The target is Darcynin 1, from Cytophagales.

Target sequence: MYTIFVLYQALPAWLSLSRSQREAFFDRKTTPLFARFEQEVQVRLFDAEAFHARFSDVMMISCNDLNQYYVFMEALRDTELFSKPYIEVKEVIVTRENGFKPFGKVGG

Starting nanobody, numbered sequentially: QLQLVESGGGLVQAGGSMRLSCAASGSVELFPVGWHRQAPGKQRELVAAINLYSTKLDDSVKGRFTISRDNTKNTVYLQMNSLKVEDTAVYYCARSFTYNSDDEHWGQGTQVTVSS

Folding the sequences together gives this model.
């Protein structure tokens, strides 16, 4: 299983939106995307701004197949998150959960 | 399949308090989750809802009920204070994929009975 951490910064266009405008965007755009891909990826969102200077948020994406991540991210890129833009991706960290267990030995 | 399990219902005297829990087998963070109630002979009505950024309360329960969640436990709560006899109903938890109620996943419900 892969766990991908997408570190991103909220941009001025997003920060200038009202709370109701942000909620409307999530309800109309991102929530349906999360629902559409719920069987392929599991997504969690984390606020990071209080802890880090370079990025404001982390999206954690869990999947069994990196193609699932790829298709999910392509759908996300088709939204105003990227086209307006509302966010800027600062880093993508790809990990394999329990990666040492499938090999049965380390150093061997 | 997403499963929603309500708990915490029962019998309470008017003026009392009760907390309902909705434990989900999937995310309660990323989707709208709502508490609905259905009194005998009446249509099911939305009581409270929570999404990623905000909460909503029906006017009939504002100031008395509070909705909250724990994302680490995938659980949504309904805190009910100053209960009235008219709050008597089966309370259902639902998680929606969209704004449209046709795509909702529902729990089995928990009975709340408020006696005078």
């Amino acid at each position: 299983m892969y766990t991908i951490f997408v570190l991103y910064q909220a941009l001025p266009a997003w920060l200038s939106l009202s709370r109701s405008q942000r909620e409307a965007f999530f309800d109309r755009k991102t929530t349906p995307l999360f629902a559409r891909f719920e069987q392929e990826v599991q997504v969690r969102l984390f606020d990071a701004e209080a802890f880090h200077a370079r990025f404001s948020d982390v999206m954690m994406i869990s999947c069994n197949d990196l193609n699932q991540y790829y298709v999910f991210m392509e759908a996300l890129r088709d939204t105003e998150l990227f086209s307006k833009p509302y966010i800027e991706v600062k880093e993508v960290i790809v990990t394999r959960e329990n990666g040492f267990k499938p090999f049965g030995k380390v150093g061997g | 399949q997403l499963q929603l399990v309500e708990s915490g219902g029962g019998l309470v005297q008017a003026g009392g308090s009760m907390r309902l829990s909705c434990a989900a087998s999937g995310s309660v963070e990323l989707f709208p989750v709502g508490w609905h109630r259905q009194a005998p002979g009446k249509q099911r009505e939305l009581v409270a809802a929570i999404n990623l950024y905000s909460t909503k309360l029906d006017d009939s329960v504002k100031g008395r009920f509070t909705i909250s969640r724990d994302n680490t436990k995938n659980t949504v709560y309904l805190q009910m204070n100053s209960l009235k006899v008219e709050d008597t109903a089966v309370y259902y938890c639902a998680r929606s994929f969209t704004y449209n109620s046709d795509d909702e996943h529902w729990g089995q419900g928990t009975q709340v009975t408020v006696s005078s």

The structures and the effect of each replacement are inferred from a model's predictions, not measured.

## Trial 1: R95→N

Problem: What happens when the binder's CDR3 arginine becomes a shorter, neutral asparagine?

Solution: The variant ranks about the same, so the starting design remains the reference, the design to beat. The model cannot place either reliably on the target, which leaves no contacts to compare.

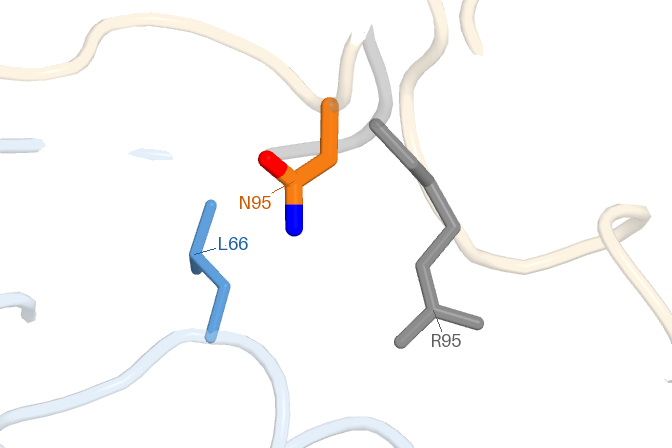
R95→N near target L66, with the old binder laid onto the new pose (old side chain gray, new orange, target blue). In every panel, a dashed line is a polar contact in that particular model; the text goes by what most predictions agree on, which may be fewer bonds.

## Trial 2: F97→V

Problem: How does a compact valine compare with phenylalanine in CDR3?

Solution: It is predicted to bind better, and F97→V enters the reference. The binder now takes a definite position, with its V97 against P32 in a target helix. A small branched side chain may fit there more easily than a bulky ring.

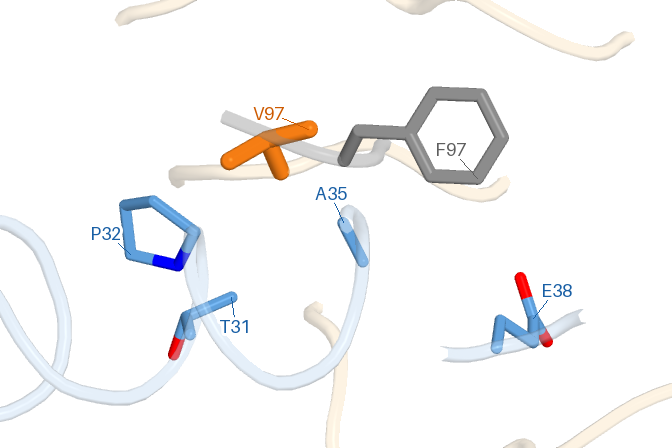
F97→V with target T31, P32, A35 and E38.

## Trial 3: E29→F

Problem: What if an aromatic ring replaces this CDR1 glutamate?

Solution: The replacement is expected to hurt badly. Binder E29 lies against target R44, forms a salt bridge with it, and hydrogen-bonds to the backbone of target L45. With phenylalanine, the pose becomes uncertain, plausibly because the arginine loses its negative partner.

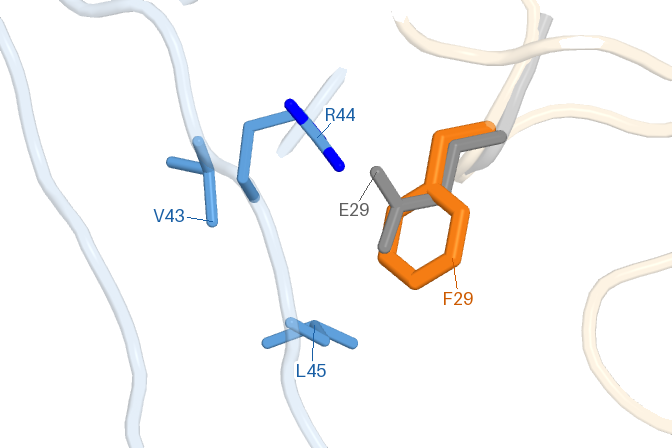
E29→F laid onto the earlier pose, with target V43, R44 and L45.

## Trial 4: F31→N

Problem: How does polar asparagine fare in place of CDR1's phenylalanine?

Solution: It ranks far worse. Binder F31 nestles among target T31, F34, A35 and E38, along a helix. Asparagine is probably too small and polar to cover that partly hydrophobic surface, and the variant has no reliable placement.

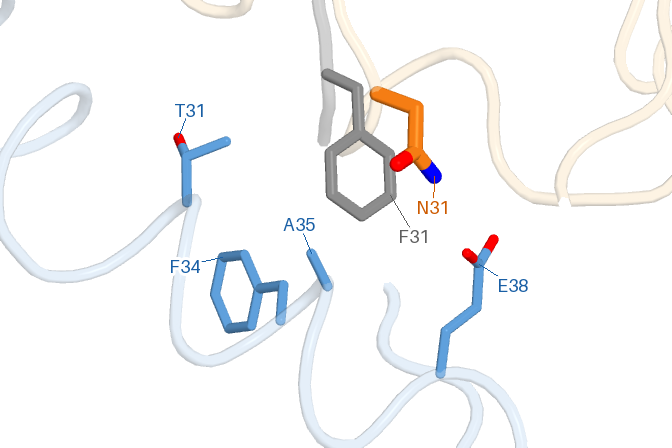
F31→N laid onto the earlier pose, with target T31, F34, A35 and E38.

## Trial 5: R95→Y

Problem: What does tyrosine do at binder position 95?

Solution: By the model, it makes binding far less likely. Binder R95 forms a salt bridge with target E38, which neutral tyrosine cannot reproduce, and the pose becomes doubtful. Asparagine also removed the charge in trial 1, but that design may have had no settled interface to lose.

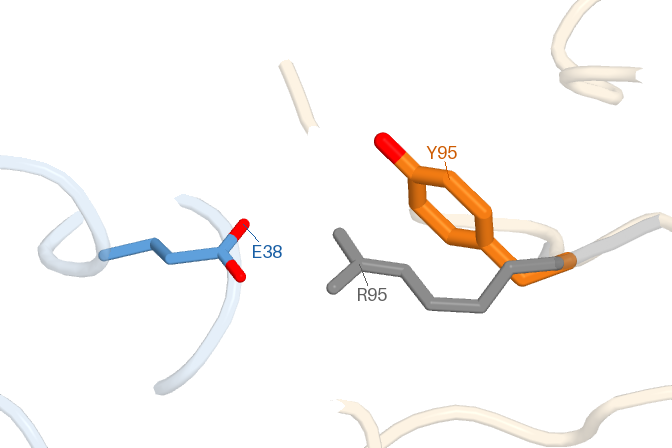
R95→Y laid onto the earlier pose, with target E38.

## Trial 6: F31→Y

Problem: What if binder F31 keeps its ring and gains a hydroxyl?

Solution: This is predicted to be very harmful. The fit against target T31, F34, A35 and E38 gives way to an uncertain pose. Together with the asparagine result, this suggests a snug site that accepts a nonpolar ring but not an added polar tip.

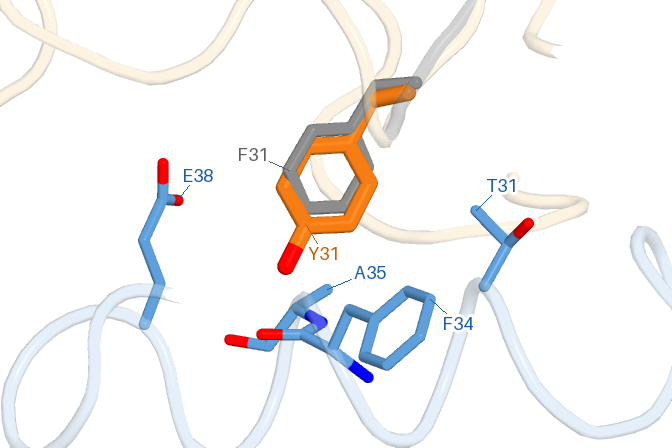
F31→Y laid onto the earlier pose, with target T31, F34, A35 and E38.

## Trial 7: Y53→F

Problem: What follows from removing the hydroxyl of CDR2's tyrosine?

Solution: The variant ranks better, so Y53→F joins F97→V in the reference. Binder Y53 rested on target F26 and hydrogen-bonded through its backbone to target R19. F53 keeps both contacts and also lies against target W14, R19, R22 and E23. The less polar ring may settle more closely among aromatic groups and the carbon stems of charged side chains.

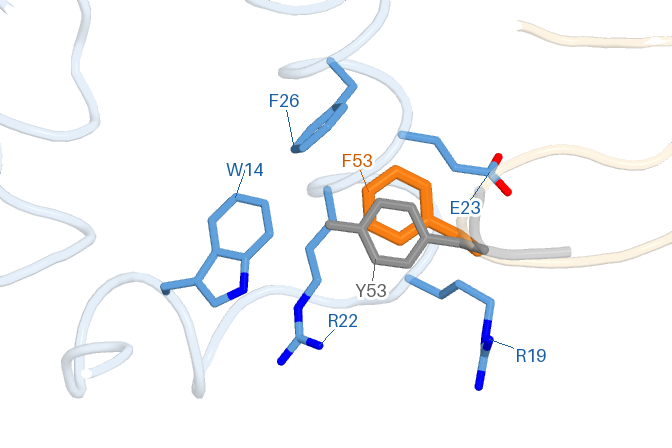
Y53→F with target W14, R19, R22, E23 and F26.

## Trial 8: N100→T

Problem: How does threonine compare with asparagine in CDR3?

Solution: It is predicted to be harmless but no improvement, and is not kept. Binder N100 has no consistent target contact, while T100 just grazes target D27. Binder T98 gains a hydrogen bond to that aspartate as binder V97 loses contact with target T31, changes that may cancel.

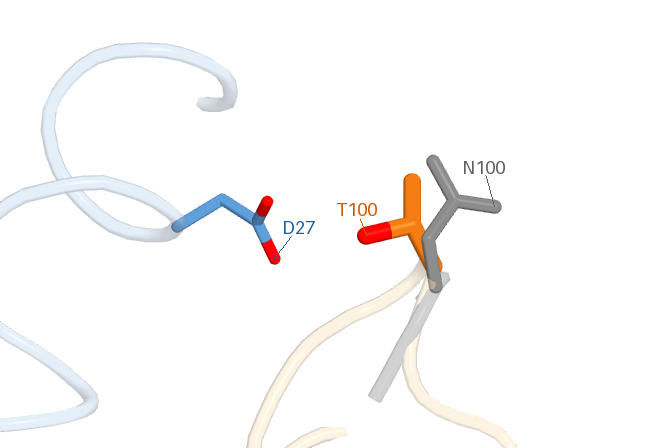
N100→T with target D27.

## Trial 9: P32→A

Problem: What happens when the binder's CDR1 proline becomes alanine?

Solution: The design is predicted to bind far better, and P32→A is carried forward. The contacts do not explain this: neither residue steadily touches the target, and binder V97 loses its contact with the target's own P32. Perhaps lifting proline's backbone constraint helps the neighboring binder residues 29 to 31 sit well.

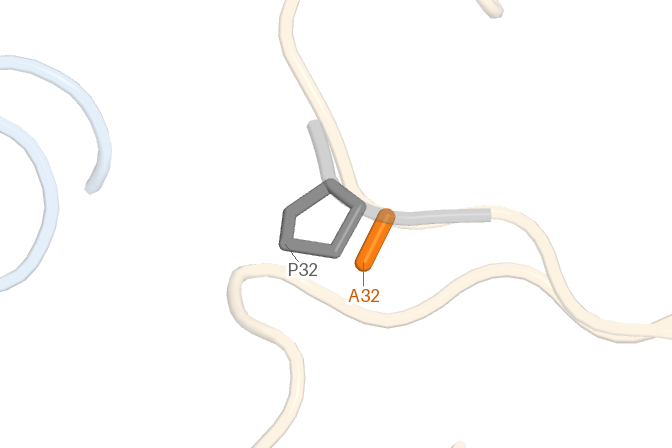
P32→A in the binder, with no target residue close enough to draw.

## Trial 10: F31→Y

Problem: With alanine now next door, how does tyrosine fare at binder position 31?

Solution: Again it ranks far worse. The binder shifts position, and Y31 finds no steady partner, whereas F31 engaged target T31, F34, A35 and E38. The preference for phenylalanine holds with or without the adjacent proline.

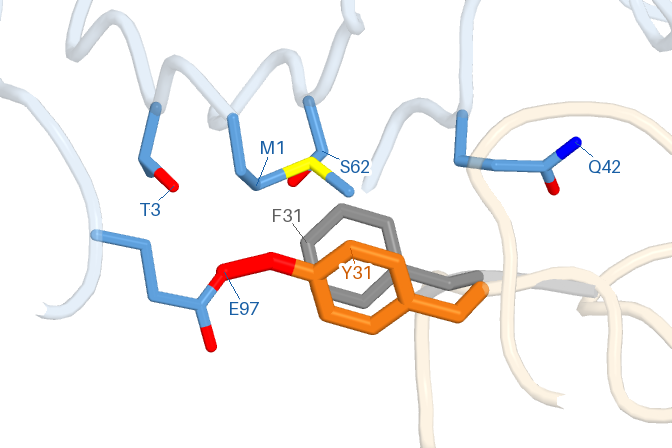
F31→Y with the old binder laid onto the new pose, showing target M1, T3, Q42, S62 and E97.

## Trial 11: L57→Y

Problem: What does a larger, aromatic side chain do at this CDR2 position?

Solution: The ranking hardly moves, and the reference keeps L57. Neither leucine nor tyrosine makes lasting contact with the target, which probably explains the tolerance.

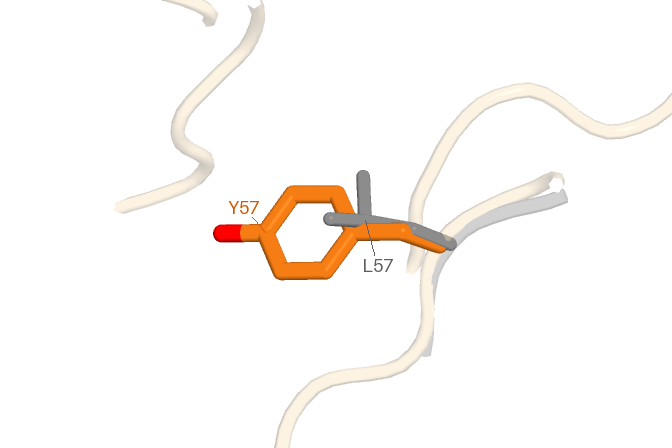
L57→Y, with no target residue close enough to draw.

## Trial 12: L30→P

Problem: What if proline takes the place of CDR1's leucine?

Solution: Much worse binding is predicted. Binder L30 touches target F34, V43 and L45, bridging helix and strand, while P30 touches only the target's helical F26, T31 and F34. The binder also loses E29's salt bridge to target R44, F31's contact with target E38, and L52's with target L45, although V97 regains target P32. Proline seems to reshape the loop and loosen its hold on the strand.

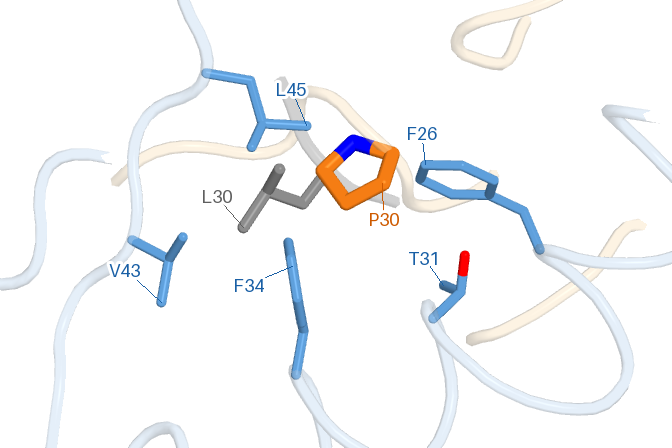
L30→P with target F26, T31, F34, V43 and L45.

## Trial 13: S54→I

Problem: How does isoleucine compare with a small serine in CDR2?

Solution: It is expected to hurt considerably. Binder S54 only brushes target E23. I54 presses against it, while binder V97 loses contact with target A35. Hydrophobic bulk beside a charged group may be unfavorable and may nudge the binder out of place.

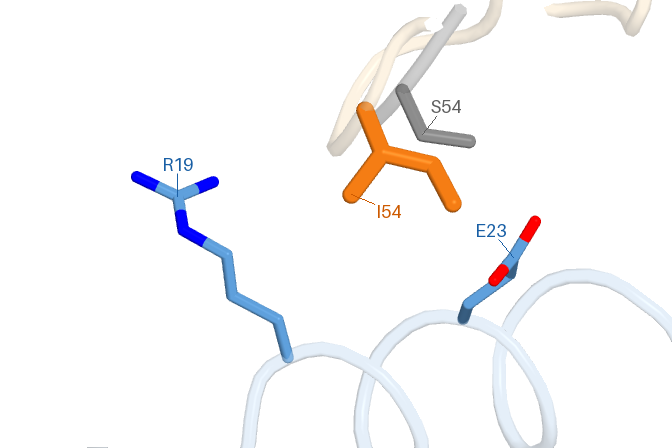
S54→I with target R19 and E23.

## Trial 14: Y99→R

Problem: What happens when this CDR3 tyrosine becomes a positive arginine?

Solution: The model finds the variant far less likely to bind. Binder Y99 has only a glancing contact with target E23. Arginine could in principle pair with that glutamate, yet the pose becomes unreliable. So light a contact does not account for so large a loss.

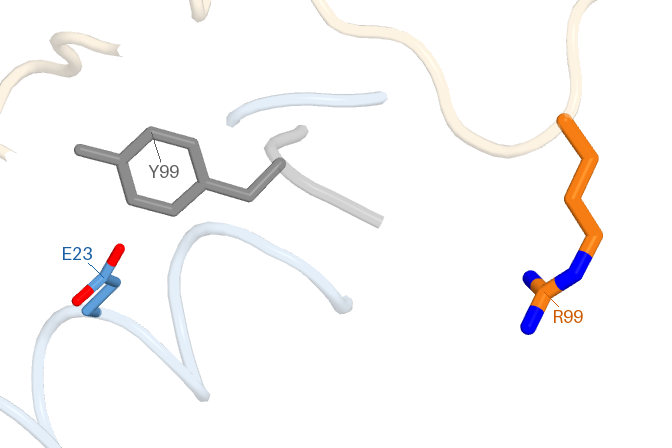
Y99→R laid onto the earlier pose, with target E23.

## Trial 15: Y99→F

Problem: What if binder Y99 loses only its hydroxyl?

Solution: This too ranks far worse, and the model no longer settles on a placement. Both replacements remove the hydroxyl, so it may matter, though the faint contact with target E23 does not show how.

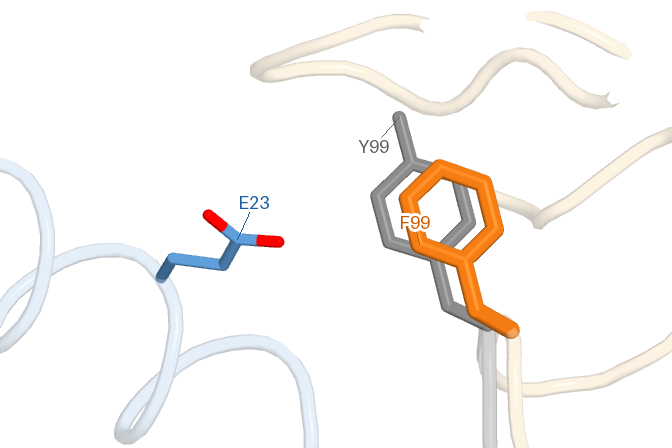
Y99→F with target E23.

## Trial 16: S27→E

Problem: How does glutamate fare in place of this CDR1 serine?

Solution: It is predicted to be strongly harmful. Binder S27 skims target E38, and with E27 the pose is uncertain. Repulsion between the two glutamates, or simply the extra length, could be responsible.

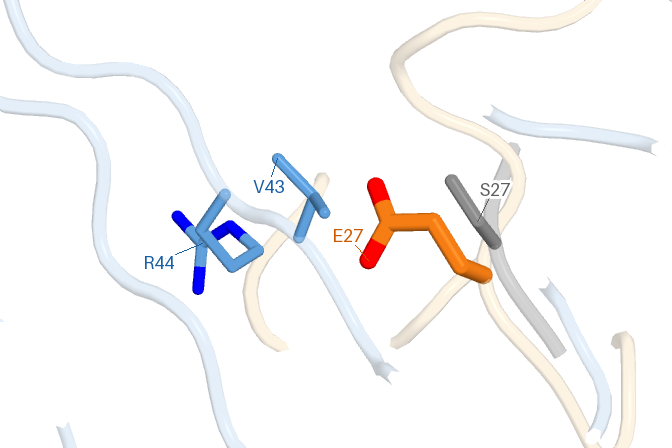
S27→E laid onto the earlier pose, with target V43 and R44.

## What the predictions favor

The best design carries F97→V/Y53→F/P32→A. It ranks far better than the start and has a confidently predicted interface.

Final sequence: QLQLVESGGGLVQAGGSMRLSCAASGSVELFAVGWHRQAPGKQRELVAAINLFSTKLDDSVKGRFTISRDNTKNTVYLQMNSLKVEDTAVYYCARSVTYNSDDEHWGQGTQVTVSS

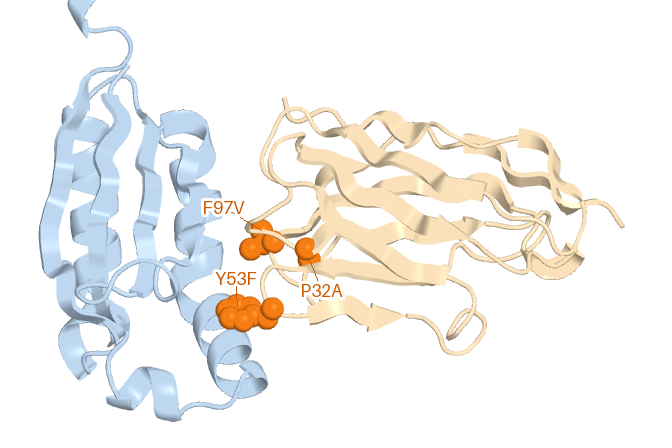
The final complex, with the target pale blue, the binder pale orange and the side chains that differ from the start as orange spheres.

The predictions favor a hydrophobic center flanked by charge pairs. Binder L30 spans target F34, V43 and L45, while binder F31 and F53 lie along helical surfaces, both preferring phenylalanine to tyrosine. A negative side chain at binder 29 meets target R44, and a positive one at binder 95 meets target E38.

Compact V97 suits target T31 and A35, and alanine is preferred to proline at binder 32. Three more binder residues make contacts but were never varied: N51 hydrogen-bonds to target E23, L52 touches target F26 and L45, and T98 rests on target D27.

The model disfavors proline at binder 30, aromatic replacements for the salt-bridging residues, isoleucine at 54 and glutamate at 27. It also favors keeping Y99, a reminder that a residue with little target contact is not necessarily free to change.